# Design review: a minibinder for the CATRA-Associated Small Protein domain

The target is a CATRA-Associated Small Protein domain-containing protein from an unclassified Streptomyces.

Target sequence: MDMLDAVRHWRLTPSGWARVQEALQELEAALQAEDERRVHRATALVGLCGPTRVGSSLSPGLDEPEAPPPSTLEIINRIVRRIAPDEETVPADDGR

Starting binder: NLKKRLKKVFKFIRRVIEFIDELIEELLRNGQHLDDDSLREIIRKVKEFIRENAGDDDEDIREEIMEVIKDYVKEIVDELNQ

Here is the predicted structure of the unmutated complex.
């Protein structure tokens, strides 16, 4: 999944990861509720949490950007499992 | 279908964020204050960008994205004023 692969490679401050975790929790909840509007909104929330030039230039000063914490990776994995079963019946290689 | 829609939403929001970064960098280069008027102008330009750059299949999510973007821009402006 392009989005979730991108998130795994992000480097964010701890506060940045807190925002990502909240957005991913909302995405998981929206998927469980089968609420398409919430899914779209939550996906946008995840996307906006990513690295930005302005945010990086402001430099938090005290916090170094970090790889995703384990709690965030667990949520990502649950979302992938919910979405990925459809991919397992289709060629997994997206090299097309 | 769901995978493709999520991919499109994610890519689109990232493009909008890049546009916002460009706007803010330009304001800072010009020495402009980041006040309420600046916030309103950024929102207006982002709304216009979304209208001009949303595809037909992105139009049904435009409102949801705009709400998310308003919160994002306000947060950045607040952080820049710290």
């Amino acid at each position: 999944m392009d989005m979730l692969d991108a998130v795994r490679h992000w480097r964010l401050t701890p506060s940045g990861w807190a925002r990502v975790q909240e957005a991913l929790q909302e995405l998981e909840a929206a998927l469980q509720a089968e609420d398409e509007r919430r899914v779209h909104r939550a996906t946008a929330l995840v996307g906006l949490c990513g690295p930005t030039r302005v945010g990086s230039s402001l430099s938090p000063g005290l916090d170094e950007p970090e790889a995703p914490p384990p709690s965030t990776l667990e949520i990502i994995n649950r979302i992938v499992r919910r979405i990925a079963p459809d991919e397992e019946t289709v060629p997994a290689d997206d090299g097309r | 279908n769901l995978k493709k829609r999520l991919k499109k939403v994610f890519k689109f929001i990232r493009r909008v964020i890049e546009f916002i970064d460009e706007l803010i960098e330009e304001l800072l280069r010009n020495g402009q204050h980041l006040d309420d008027d600046s916030l309103r102008e950024i929102i207006r330009k982002v709304k216009e960008f979304i209208r001009e750059n949303a595809g037909d299949d992105d139009e049904d999510i435009r409102e949801e994205i705009m709400e998310v973007i308003k919160d994002y821009v306000k947060e950045i402006v607040d952080e820049l004023n710290q």

All structures and binding outcomes here are computed predictions, not measurements.

## 1. F10Y+I13V+L80Y

F10Y+I13V+L80Y leaves computed binding about level, so the starting design remains the current lead. The binder's Tyr10 loses target Ala6 but keeps Met3, Trp10 and Gly47. Binder Val13 still meets target Ala44 and Gly47, and binder Tyr80 still covers target Leu58, so most of the packing survives.

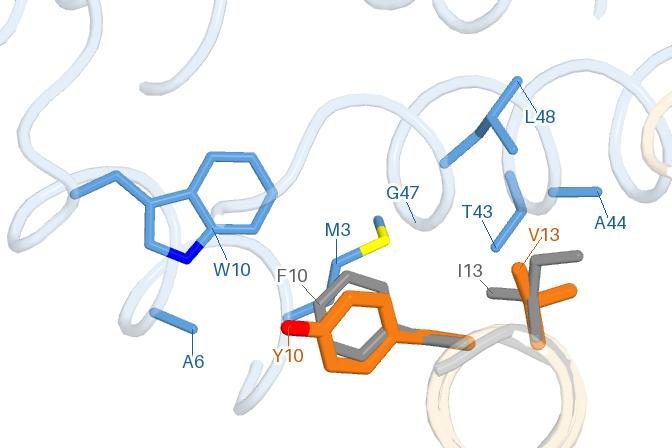
F10Y+I13V near target Met3, Trp10, Ala44 and Gly47, with old side chains gray, new ones orange and target residues blue. Here and below, any dashes link polar atoms that lie close in one sampled model; the discussion ignores those that don't recur across predictions.

## 2. L6H+F10N+I24V+Y72S

With L6H+F10N+I24V+Y72S, computed binding goes down sharply, and the set is dropped. No reliable pose emerges. Polar side chains replace three binder residues that covered target Val39, Trp10 and Leu48, so lost hydrophobic packing is a plausible cause.

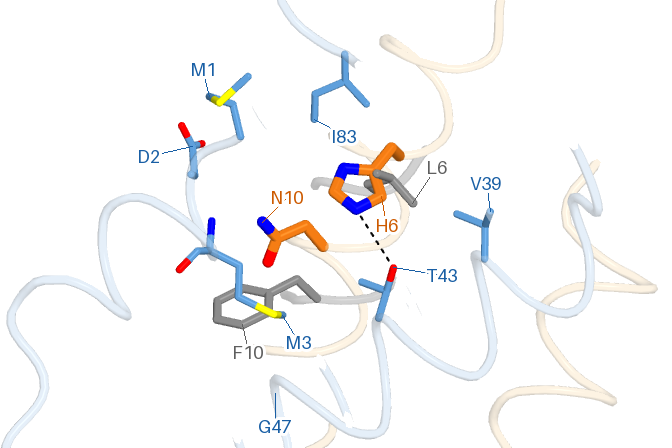
F10N+L6H near target Met3, Val39, Thr43 and Gly47.

## 3. K3A+V9I+E64D

Computed binding goes up with K3A+V9I+E64D, which becomes the current lead. On the binder's first helix, Ala3 lies against target Ile83 and Ala84, while Ile9 keeps target His40 and Thr43. On its third helix, the shorter Asp64 moves a salt bridge from target Arg41 to Arg37. Any of these could contribute.

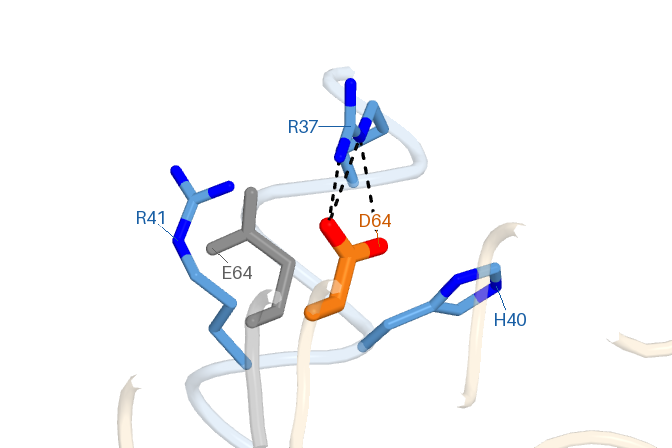
E64D beside target Arg37, His40 and Arg41.

## 4. F10Y+E22R+E25D+D64S

F10Y+E22R+E25D+D64S sends computed binding down and is not kept. Binder positions 25 and 64 lose their salt bridges to target Arg53 and Arg37, although binder Asp60 picks up the latter. Binder Tyr10 retains only Met3 and Gly47 of the target pocket that phenylalanine filled. Both charge pairing and packing may suffer.

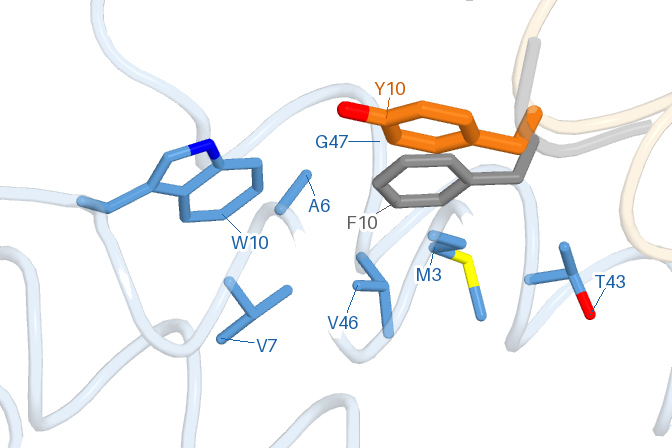
F10Y among target Met3, Ala6, Trp10 and Gly47.

## 5. L6I+K11R+I24V

L6I+K11R+I24V takes computed binding up and is carried forward. Binder Ile6 keeps target Val39 and Ile83, binder Arg11 grazes target Asp2, and binder Val24 stays on target Val54. The binder's Leu2 also shifts onto target Leu31, so the start of the helix may sit better.

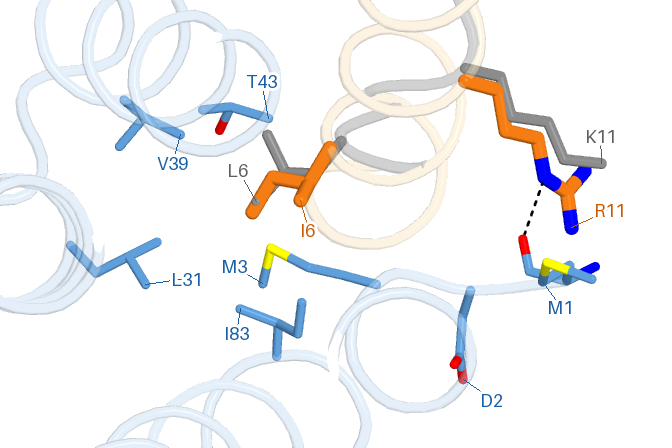
L6I+K11R near target Asp2, Val39 and Ile83.

## 6. R5A+R14K+I17V

Computed binding barely moves with R5A+R14K+I17V, and the current lead stands. Binder position 5 loses its salt bridge to target Glu36, position 14 its hydrogen bonds to the target backbone at Gly47 and Pro51, and position 17 its contact with target Thr52. New packing by binder Leu2 and Phe10 may compensate.

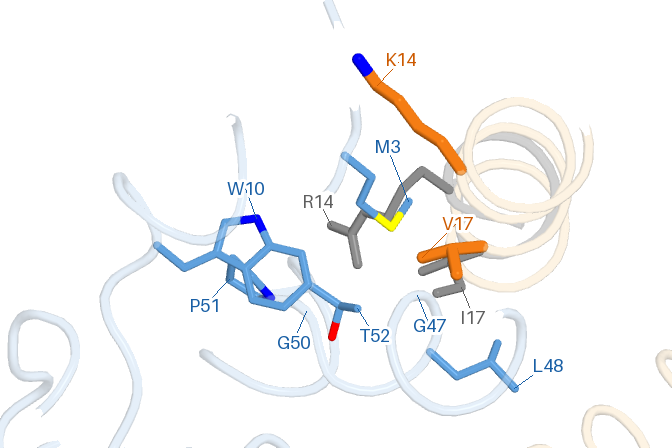
R14K+I17V near target Gly47, Leu48, Pro51 and Thr52.

## 7. F10S+V68A+E79L

After F10S+V68A+E79L, computed binding is about the same, and nothing is adopted. Binder Ser10 reaches only target Met3, binder Ala68 only target Leu45, and binder Leu79 stays on target Leu58. The contacts do not explain why so much lost packing costs so little.

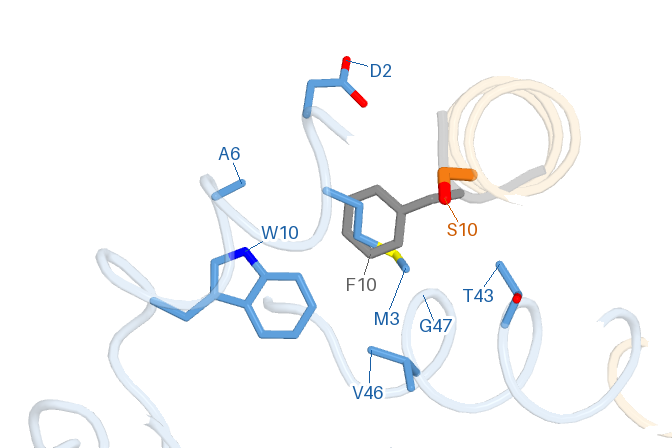
F10S facing target Met3, Ala6, Trp10 and Val46.

## 8. R5E+I6L+I9D+I17F

R5E+I6L+I9D+I17F drives computed binding far down and is discarded. The binder cannot be placed with confidence, but the old contacts suggest reasons. Binder Glu5 would face the like charge of target Glu36, and binder Asp9 would bury a charge where isoleucine covered target His40, Thr43 and Ala44.

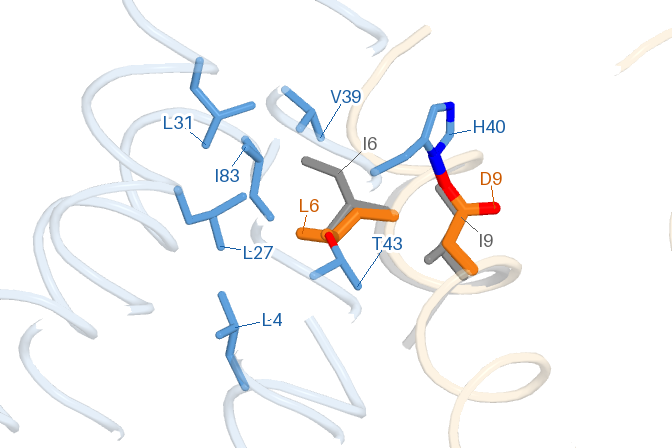
I6L+I9D near target Val39, His40, Thr43 and Ile83.

## 9. I13V

I13V alone holds computed binding roughly steady and is not retained. Binder Val13 touches target Ala44, Gly47 and Leu48 just as isoleucine does, though binder Ile9 loses target Ala44. The extra carbon at position 13 appears dispensable.

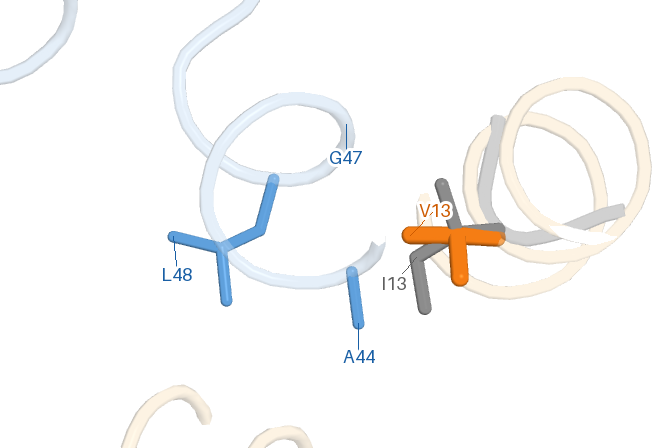
I13V against target Ala44, Gly47 and Leu48.

## 10. F10M+D21P+E75K

Computed binding goes down with F10M+D21P+E75K, leaving the current lead in place. Binder Met10 misses target Ala6 and Trp10, and binder Lys75 gives up a salt bridge to target Arg19. Binder Pro21 loses the hydrogen bond to the backbone of target Arg53. Proline may also distort the helix, since nearby binder Val24 and Glu25 lose packing too.

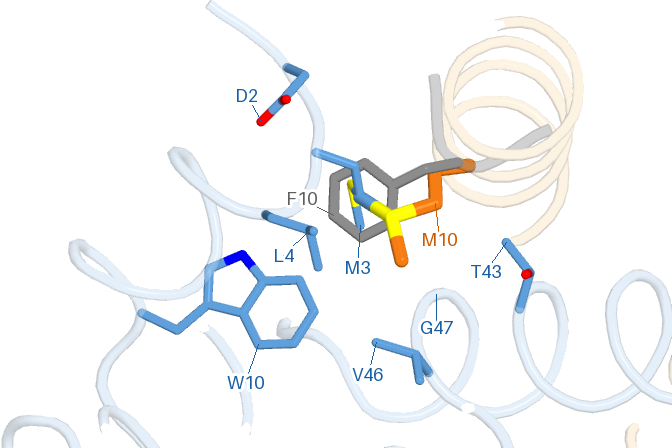
F10M among target Met3, Trp10, Thr43 and Val46.

## 11. N1S+L2I+E18G+R62I

With N1S+L2I+E18G+R62I, computed binding goes up, giving a new current lead. Binder Ile2 adds target Glu36 and Val39 to its contact with Leu31. Binder Ser1 and Gly18 only brush the target, and binder Ile62 makes no lasting contact. Broader packing at position 2 is a plausible contributor, though it is not tested alone.

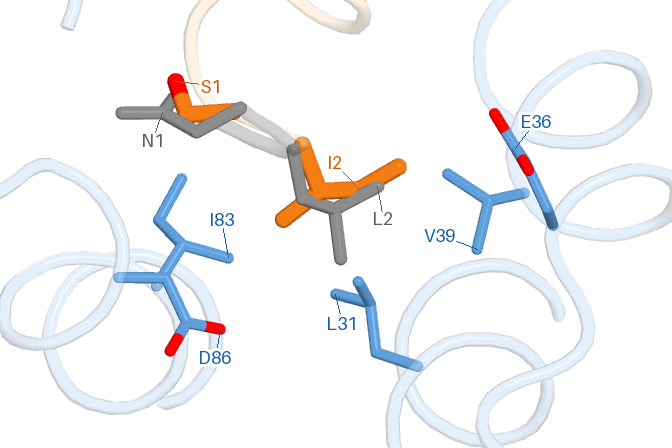
L2I+N1S near target Leu31, Glu36, Val39 and Asp86.

## 12. I6V+R11L+E79D

I6V+R11L+E79D makes little difference to computed binding and is set aside. The smaller binder Val6 keeps target Ile83 but loses Val39 and Thr43. Binder positions 11 and 79 have little or no contact before or after, which may explain their tolerance.

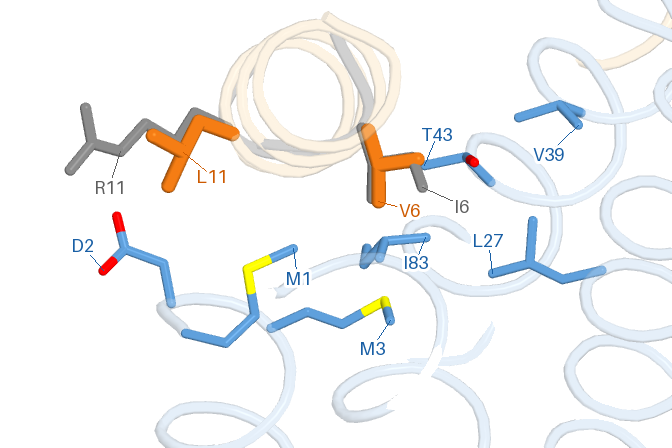
I6V+R11L near target Asp2, Val39, Thr43 and Ile83.

## 13. K7Q+R14Q+V24H+L80F

Computed binding stays about flat under K7Q+R14Q+V24H+L80F, so the current lead holds. Binder Gln7 meets target Met1, binder His24 keeps target Val54, and binder Phe80 leaves target Leu58. Binder Gln14 lacks arginine's hydrogen bonds to the target backbone, again suggesting that they are optional.

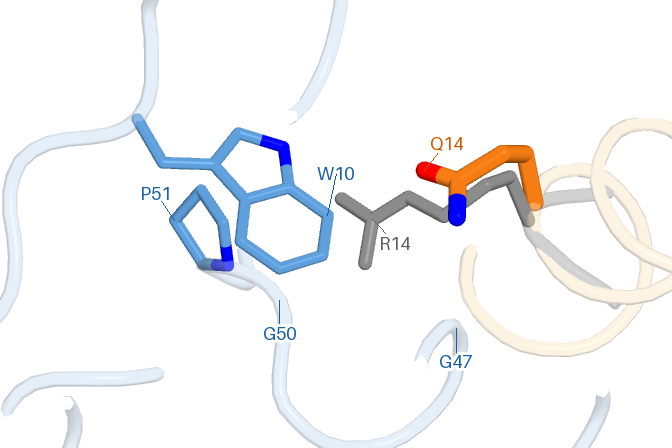
R14Q beside target Trp10, Gly47, Gly50 and Pro51.

## 14. I76L

I76L by itself moves computed binding up and joins the current lead. Binder Ile76 made no lasting contact, whereas Leu76 lightly touches target Val54 and Leu58, and binder Leu80 now reaches that valine too. Leucine suits helices and branches farther from the backbone, which may settle the third helix against this hydrophobic patch.

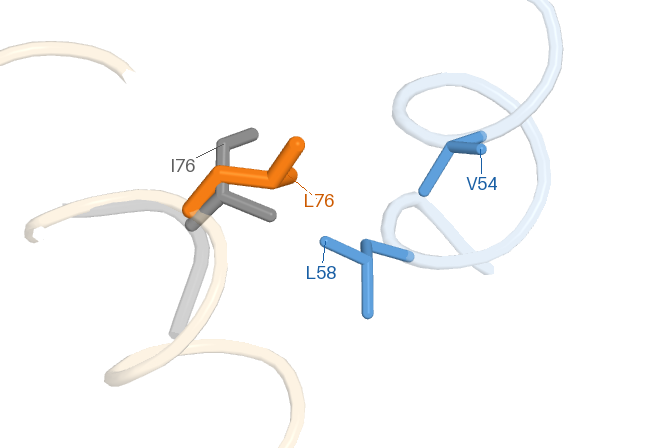
I76L beside target Val54 and Leu58.

## 15. I6L+V68T+L80D

Computed binding goes down steeply with I6L+V68T+L80D, and the set is rejected. Binder Leu6 loses target Leu31 and Ile83. Binder Thr68 brings a hydroxyl to target Leu45 and Leu48, while binder Asp80 sets a charge against target Leu58 and loses Val54. Stripping water from these polar groups is probably costly.

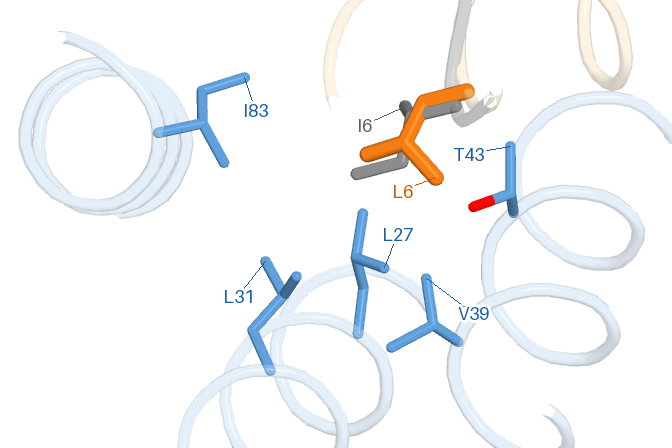
I6L among target Leu31, Val39, Thr43 and Ile83.

## 16. I6M+D64W+V68Y

I6M+D64W+V68Y leaves computed binding essentially unchanged and is not carried forward. Binder Met6 trades target Leu31 for Leu27. Binder Trp64 gives up polar bonds to target Arg37 and His40 but, with binder Tyr68, covers target Leu45 and Leu48. That packing may offset the loss.

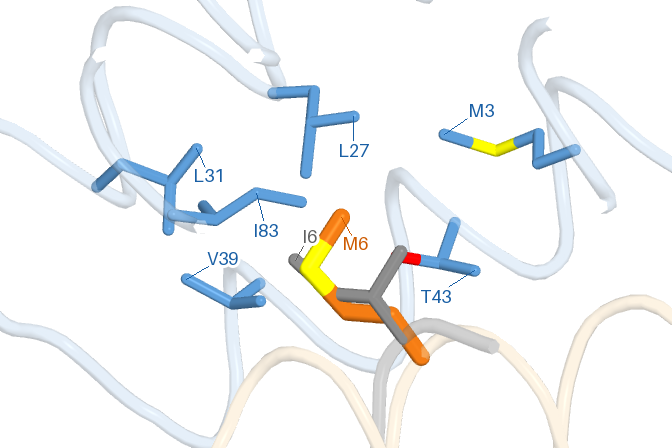
I6M among target Leu27, Leu31, Val39 and Ile83.

## 17. S1H+F10Y+L80F

S1H+F10Y+L80F brings computed binding down by a wide margin and is dropped. Binder positions 1, 10 and 80 lose target Asp86, Val46 and Leu58 respectively, and binder Arg5 loses its salt bridge to target Glu36. F10Y and L80F each appeared in a neutral step, so the cause may be S1H or the combination.

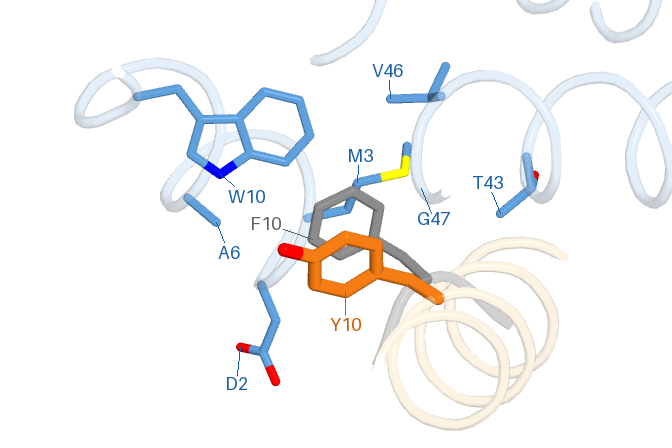
F10Y near target Met3, Trp10, Val46 and Gly47.

## The resulting design

The best design comes from step 14 and carries N1S+L2I+K3A+L6I+V9I+K11R+E18G+I24V+R62I+E64D+I76L. Its computed binding is far above that of the start, and its interface is predicted with confidence.

Final binder: SIAKRIKKIFRFIRRVIGFIDELVEELLRNGQHLDDDSLREIIRKVKEFIRENAGDDDEDIIEDIMEVIKDYVKELVDELNQ

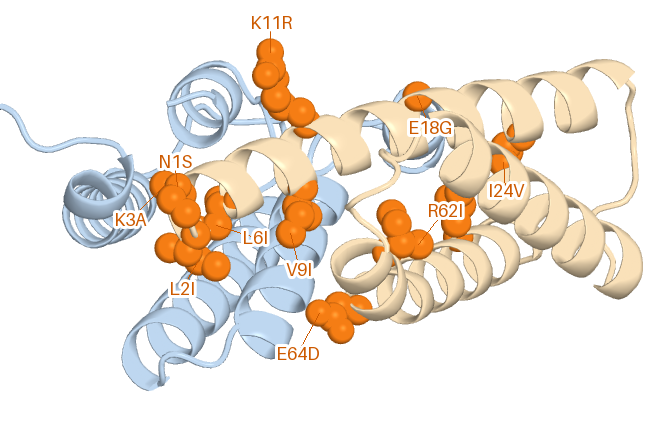
The final complex, with the target pale blue, the binder pale orange and substituted side chains as orange spheres.

## What this target wants

The predictions favor a hydrophobic stripe along the binder's first helix. Isoleucines at 2 and 6 meet target Leu31 and Val39, and those at 9, 13 and 17 follow the target from His40 to Thr52. Binder Phe10 fills the pocket by target Trp10; no design replacing it improves, although some stay level. On the third helix, nonpolar or aromatic residues at 68 and 72 suit target Leu45 and Leu48, and leucines at 76 and 80 suit target Val54 and Leu58. Only I76L shows a gain in isolation.

Around this core, the predictions favor acids at binder positions 21 and 25 for target Arg53, and at 64 for target Arg37, though tryptophan is tolerated there in one combination. Binder Arg5 and Arg14 appear replaceable. Judging from combined substitutions, avoid acids at binder positions 5, 9 and 80, proline at 21, and several polar residues at once on the hydrophobic face.